A nanobody against the cyanophage Pam3 baseplate plug protein gp18

The target is the cyanophage baseplate Pam3 plug gp18 domain-containing protein.

Target sequence: MAYNITVPDDENSVQTVTLGGTTFRLGLKYKARTQRWYLSLYDNDDNPLLTEKKLVDGQSITGLWDIEGMFGEIFCERSYGTDIYPSRDTLGIDKPFNLVYYTAEEMSWILRL

Starting nanobody, numbered sequentially rather than by an antibody scheme: AVQLQASGGGFVQPGGSLRLSCAASGFTINDYAMGWFRQAPGKEREFVSAIKTNIDLPYYADSVKGRFTISRDNSKNTVYLQMNSLRAEDTATYYCAAGIGPFPRREELYFYWGQGTQVTVSS

Co-folded model of the target and the binder:
């Protein structure tokens, strides 16, 4: 089942998430200089798995990386509007841009297209 | 057998309201993205709205945001599209569809499609 990842109201945060039965540390950073959000992913020992991937509507954040223990993918998705990048205040639950994890089973449906 | 039954269309004056229903059978809507698309005569089918039912996450085309509201009722296995402030350009056959994936605006990701229901907005 798809899973909507919580986005704290901070320009820099780290949270523990369980995706596909594996626990990760997920970092979110808004860089005011670039006016963009970035996602980083760490294992439980804080080893980096993915570093500062820019959030863009409709692109898989994790799809080009072989992340151990993650059997699905994380997307940044716009629910309305025309912007392709989330701004400081438009990313999160109940906001225009959301981070959504899709399981390996859900991804297999997409790949059949 | 999977079926999607769209209903609730009709004739309405500009500024009026309609509520479309899409009742699903053969699957549970909670496992899917449920979408509404529309097609006017001579035009390509276009995205209107969708909802990822398990996380209650709605999506809207810019042309309908603020006027249309998508919702779901899991107990009736049904998705609704409340259409307010209707305009002549909303006239179309409205189709509901079910799919899975991160791109609910793309009709190619939807693999179950219902029959259409006609919406006509005219003075």
């Amino acid at each position: 089942m798809a899973y909507n990842i919580t986005v704290p109201d901070d320009e820099n945060s780290v949270q523990t998430v369980t995706l596909g039965g594996t626990t990760f540390r997920l970092g979110l950073k808004y860089k005011a200089r670039t006016q963009r959000w970035y996602l980083s992913l760490y294992d439980n020992d804080d080893n980096p798995l993915l570093t500062e991937k820019k959030l863009v509507d409709g692109q898989s954040i994790t799809g080009l990386w072989d992340i151990e223990g993650m059997f699905g993918e994380i997307f940044c998705e716009r629910s309305y509007g025309t912007d392709i990048y989330p701004s400081r205040d438009t990313l999160g639950i109940d906001k225009p841009f959301n981070l959504v994890y899709y399981t390996a089973e859900e991804m297999s449906w997409i790949l059949r297209l | 057998a999977v079926q999607l039954q769209a209903s609730g269309g009709g004739f309405v004056q500009p500024g009026g309201s309609l509520r479309l229903s899409c009742a699903a059978s053969g699957f549970t809507i909670n496992d899917y993205a449920m979408g509404w698309f529309r097609q006017a005569p001579g035009k390509e089918r276009e995205f209107v709205s969708a909802i990822k039912t398990n996380i209650d996450l709605p999506y809207y085309a810019d042309s309908v945001k603020g006027r249309f509201t998508i919702s779901r009722d899991n107990s009736k296995n049904t998705v609704y599209l409340q259409m307010n402030s209707l305009r002549a350009e909303d006239t179309a056959t409205y189709y509901c569809a079910a799919g899975i994936g991160p791109f609910p605006r793309r009709e190619e990701l939807y693999f179950y499609w219902g029959q259409g229901t006609q919406v006509t907005v005219s003075s």

Every structure and outcome here is a computed prediction, not a laboratory measurement.

The first round makes the binder substitutions D31G and Y59N. D31, in CDR1, rests against target M1, while Y59, in CDR2, hydrogen-bonds to target E77 and lies along R78 and S79. The model suggests that the pair leaves affinity far lower than before. No reliable pose emerges. Losing the tyrosine's reach may matter, but the two effects cannot be separated, and the starting sequence remains the working design.

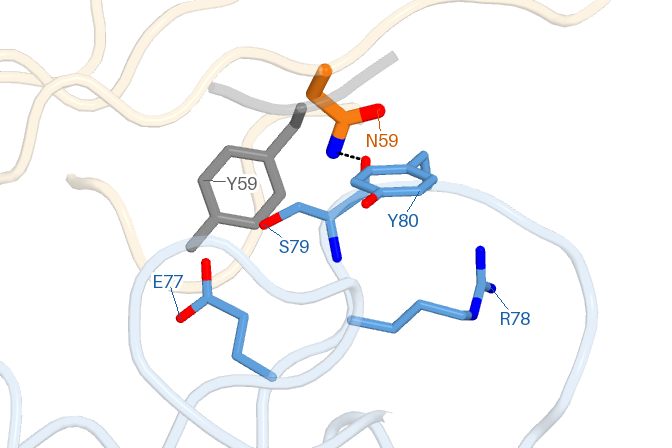
Y59N beside target E77, R78, S79 and Y80, with the old side chain gray, the new one orange and target residues blue. Only one of the repeated predictions is pictured each time, with dashes for its possible hydrogen bonds; some don't hold up in repeat predictions, and the text doesn't count them.

Round two combines P102L and E108W in CDR3. Binder P102 nestles against target F75, Y102 and I110, whereas binder E108 only grazes target L113. The variant's predicted engagement fades sharply. It cannot be placed with confidence. The hydrophobic patch may prefer a compact proline, though the bulky tryptophan could also be responsible.

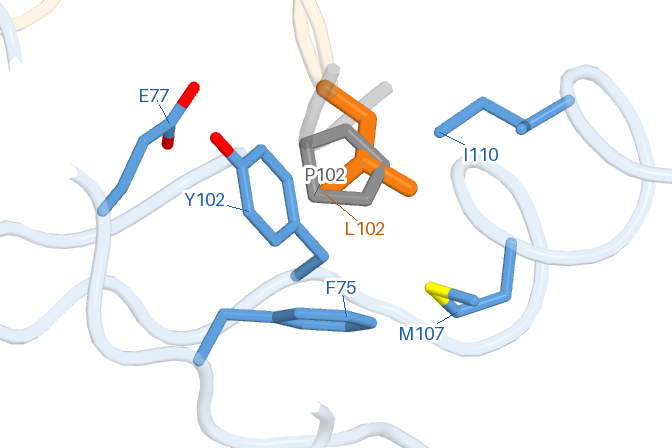
P102L among target F75, Y102, M107 and I110.

Round three pairs D31I with R105D. Binder D31 touches target M1, and R105, in CDR3, hydrogen-bonds to the backbone of target S79 while sitting near the like-charged R78. Introducing both greatly decreases predicted affinity. An acid might seem a natural partner for target R78, but there is no dependable pose to show which substitution does the harm.

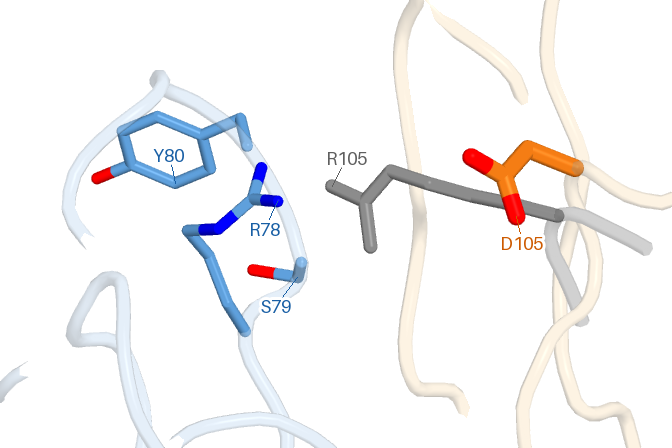
R105D near target R78, S79 and Y80.

Round four tries P102A and R105L, replacing the proline that meets target F75, Y102 and I110 and the arginine bonded to target S79. With these on the binder, computed binding is far down against the working design. The complex is again uncertain. Alanine offers less surface and rigidity than proline, and leucine lacks arginine's hydrogen-bond donors, so either could contribute.

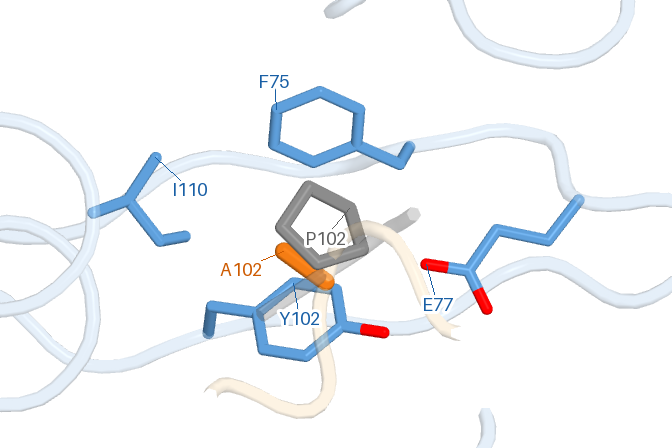
P102A laid onto the earlier design's pose, with target F75, E77, Y102 and I110.

Round five makes L109Y alone, at a CDR3 leucine that leans on target L113. The modeling suggests that it loosens binding severely. No trustworthy pose is available to explain this, although a larger, more polar ring may fit poorly near the end of the target's helix. The working design is still the starting sequence.

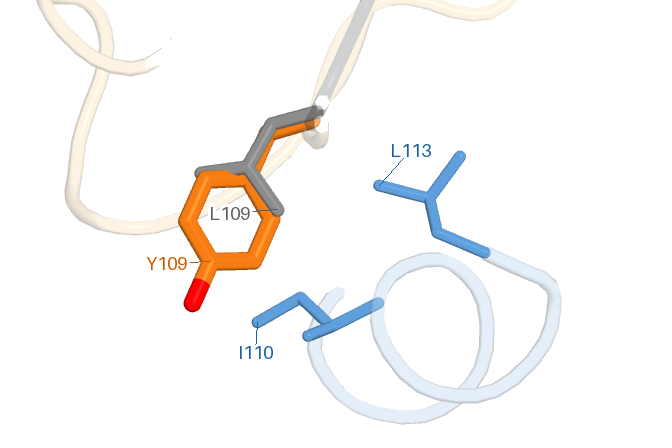
L109Y beside target I110 and L113.

In round six the binder is changed by I100R, at a CDR3 isoleucine lying against E106 and W109 of the target's helix. What follows is a predicted enhancement of binding. R100 keeps the contact with target W109 and forms a salt bridge with E105, and the backbone of binder G101 gains a hydrogen bond to target E106. Binder D31 loses target M1, and binder I55 loses target N4 and V100. Arginine probably suits this site because its long stem can lie on tryptophan while its charged tip reaches an acid. I100R is carried forward.

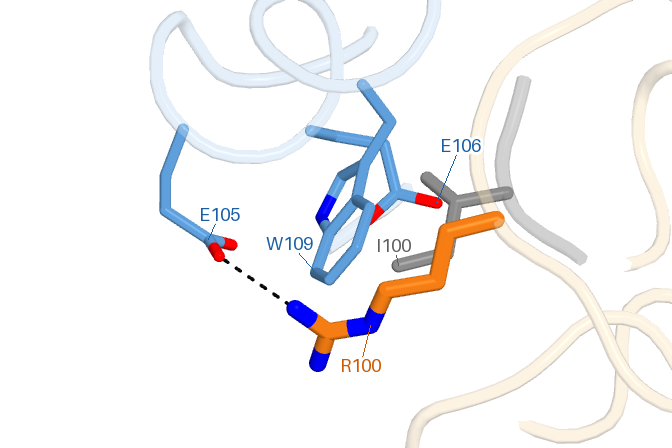
I100R with target E105, E106 and W109.

Round seven makes I55V in CDR2, where the isoleucine now rests on target A2. The model suggests that this leaves affinity much lower than before. No convincing pose remains. Valine is only one carbon smaller, so the fit may be exacting, but the contact alone does not explain so large a loss.

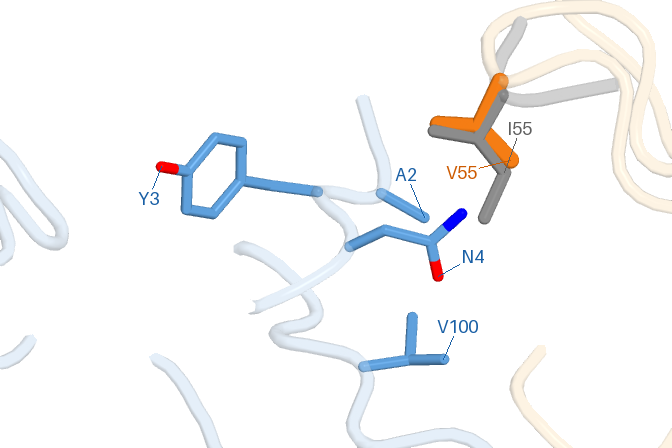
I55V near target A2, Y3, N4 and V100.

Round eight makes K52L in CDR2. This lysine forms a salt bridge with target E77 and a hydrogen bond to Y102 in the starting complex, but in the working design it simply lies against target Y102. The variant's engagement is predicted to intensify. L52 keeps that contact, plausibly covering the ring without the cost of partly burying a charge. K52L joins the working design.

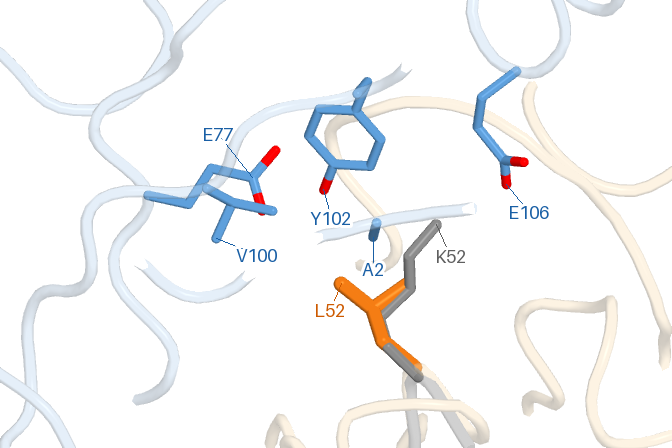
K52L among target A2, E77, V100 and Y102.

Round nine makes L52D, replacing the leucine that sits on target Y102. Introducing it decreases computed affinity drastically. The binder has no well-defined placement. A short, charged side chain probably covers the ring poorly and may be repelled by nearby target E77.

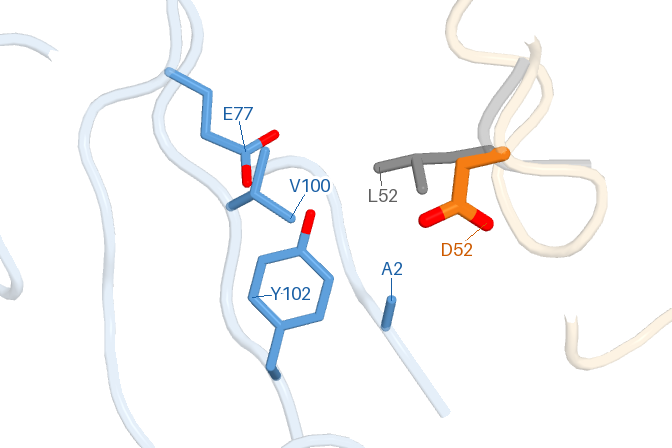
L52D near target E77, V100 and Y102.

Round ten tries R100F. In the working design, this arginine pairs with both target E105 and E106 and lies against E106 and W109. With phenylalanine there, predicted binding is down. F100 still meets target W109, but the salt bridges disappear, as does the bond from binder G101 to target E106. Aromatic contact apparently cannot replace charge pairing here.

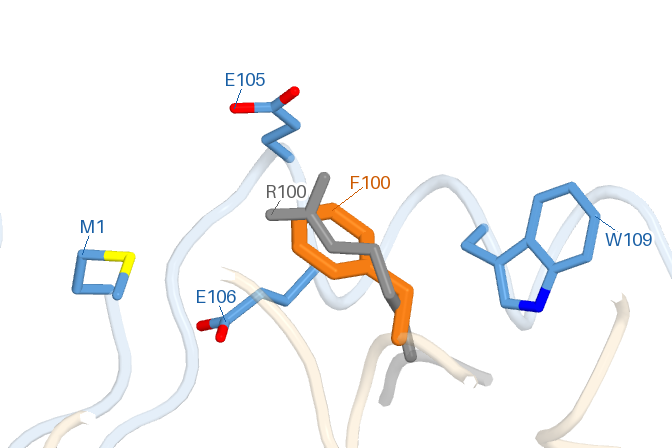
R100F beside target E105, E106 and W109.

Round eleven makes N54F, at a CDR2 asparagine that touches target M1 and hydrogen-bonds to the backbone of A2. The modeled complex suggests that this greatly loosens binding. F54 retains target M1 but not the hydrogen bond. Binder I55 also leaves target A2, and target E106 loses its packing with binder R100 and its bond to G101. The small amide may therefore help position the wider interface.

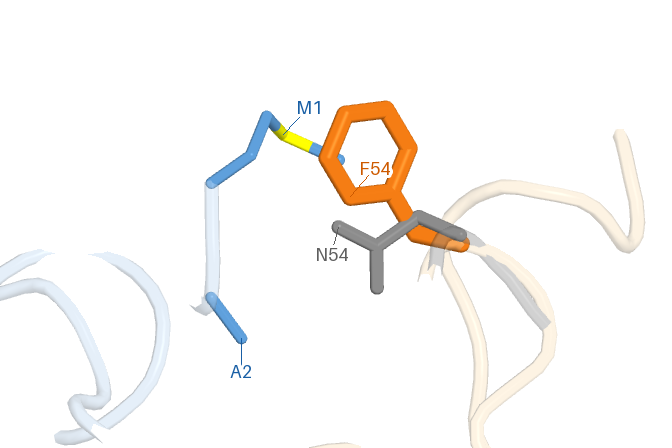
N54F with target M1 and A2.

In round twelve CDR3 is changed by L109I and F111R. Binder L109 now only brushes target I110, and binder F111 rests on target W109. The predicted result is stronger binding. I109 packs against target I110 and bonds through its backbone to target W109, while R111 lies along that tryptophan and hydrogen-bonds to its backbone. Binder Y32 and Y112 also reach the tryptophan, and binder F103 gains target Q59, although R100 and G101 lose their hold on target E106. Closer enclosure of target W109 probably outweighs that loss. Neither substitution can be credited alone, and both are carried forward.

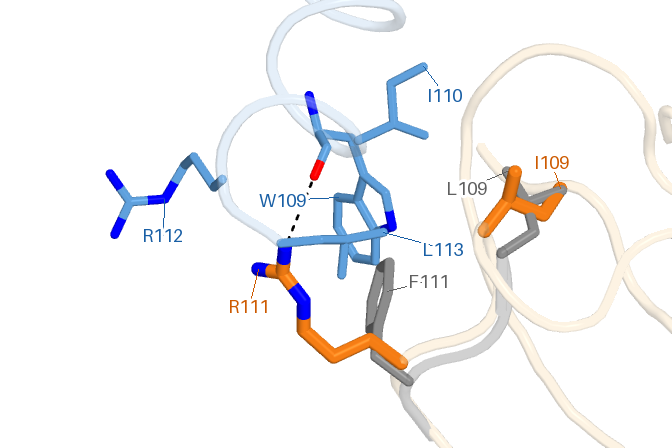
L109I and F111R beside target W109, I110, R112 and L113.

Round thirteen combines P58Y in CDR2 with G101F in CDR3. Binder P58 scarcely reaches target S79, and G101 lightly touches target Y102, E106 and I110. The model suggests that the pair leaves affinity far lower. Y58 stays peripheral, while F101 presses against target M1, A2, Y102, E106 and W109. Binder F103 gains target I110 and binder I109 gains target L113, but binder Y32, L52 and R100 part from target W109, Y102 and E105, respectively. The new phenyl ring may wedge useful interactions apart despite adding its own, though it is not tested alone.

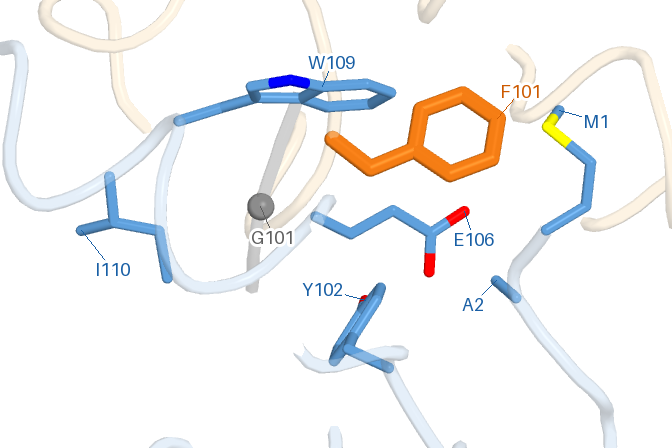
G101F among target M1, A2, Y102, E106 and W109.

Round fourteen pairs L52Q with P58K, replacing the leucine on target Y102 and the proline skimming target S79. Predicted engagement remains about steady. Q52 both lies against target Y102 and hydrogen-bonds to it, while K58 hardly meets the target. Binder I55 gains target V100 and binder D62 bonds to the backbone of target G81, but binder Y59 loses target R78. Position 52 seems to tolerate a neutral polar side chain of adequate length. Neither substitution is kept.

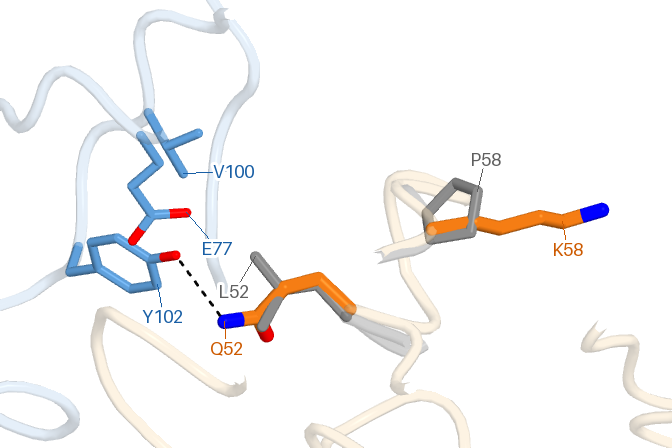
L52Q and P58K, shown with target E77, V100 and Y102.

Round fifteen makes R100I, putting the starting residue in place of the arginine that pairs with target E105 and lies on W109. Introducing it decreases predicted affinity. I100 contacts target E106 and W109 and makes a backbone hydrogen bond to the latter, but the salt bridge is gone. As with phenylalanine, the missing positive charge is the likely cause.

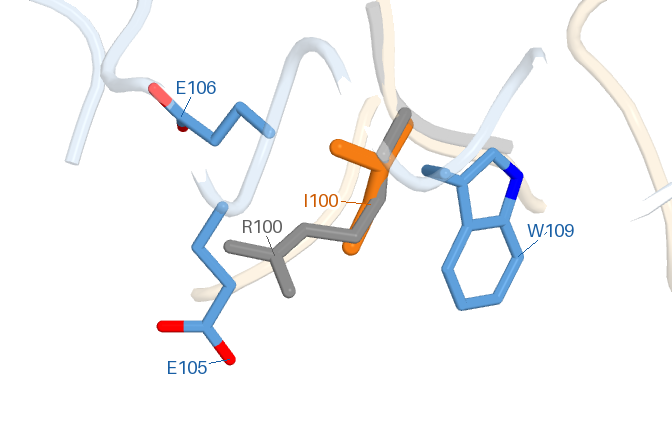
R100I with target E105, E106 and W109.

Round sixteen tests P58K alone, at the proline that just reaches target S79. Computed binding is essentially flat against the working design. K58 is equally marginal, which probably explains the indifference, and a renewed salt bridge between binder R100 and target E106 brings no evident benefit. The proline stays.

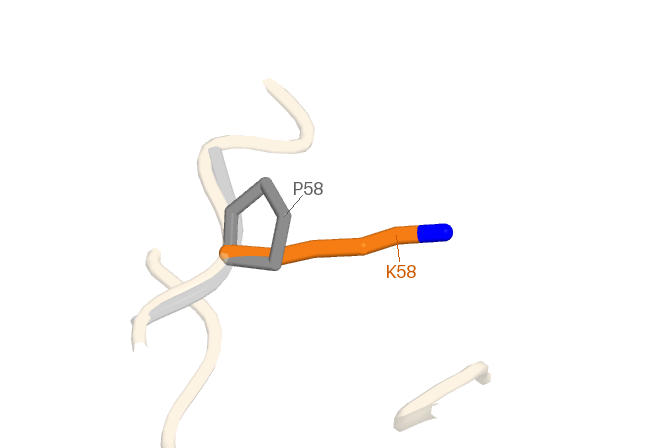
P58K, with no target residue close enough to be drawn.

Round seventeen makes L52P, again at the leucine covering target Y102. The modeled complex suggests that this loosens binding. P52 has no persistent contact with the target, although binder Y59 gains packing against target E77. Proline probably falls short of the tyrosine ring and may also strain the binder's backbone, so leucine stays.

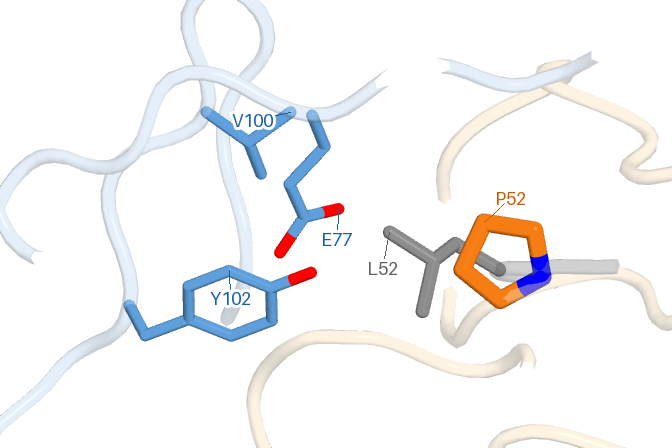
L52P near target E77, V100 and Y102.

The best design overall is the one from round twelve, carrying K52L, I100R, L109I and F111R. It is predicted to bind far better than the starting nanobody, and its interface is modeled with confidence.

Final sequence: AVQLQASGGGFVQPGGSLRLSCAASGFTINDYAMGWFRQAPGKEREFVSAILTNIDLPYYADSVKGRFTISRDNSKNTVYLQMNSLRAEDTATYYCAAGRGPFPRREEIYRYWGQGTQVTVSS

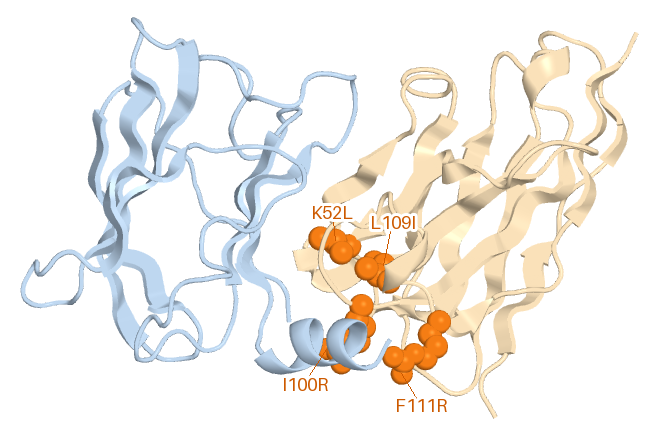
The whole final complex, with the target pale blue, the binder pale orange and the side chains that differ from the start as orange spheres.

The predictions favor a binder that surrounds target W109 and answers the neighboring acids with a positive charge. Binder R100 does both and fares better than isoleucine or phenylalanine. I109 and R111, favored as a pair, gather at the same tryptophan with binder Y32 and Y112. Over target Y102, binder position 52 does best with an uncharged side chain long enough to reach the ring, such as leucine or apparently glutamine. Lysine and proline do less well, and aspartate far less.

The predictions also favor keeping the binder's small amide N54 and aliphatic I55 at the target's N-terminus. Binder Y59 and R105 near target R78, and P102 against target F75, appear worth retaining, though that evidence comes only from paired substitutions. The aromatic binder F103 makes broad contact but is untested, while position 58 contributes little. The changes to avoid are shortening binder I55, making position 52 acidic, removing the charge at 100, and placing aromatic bulk at 54, 109 or probably 101.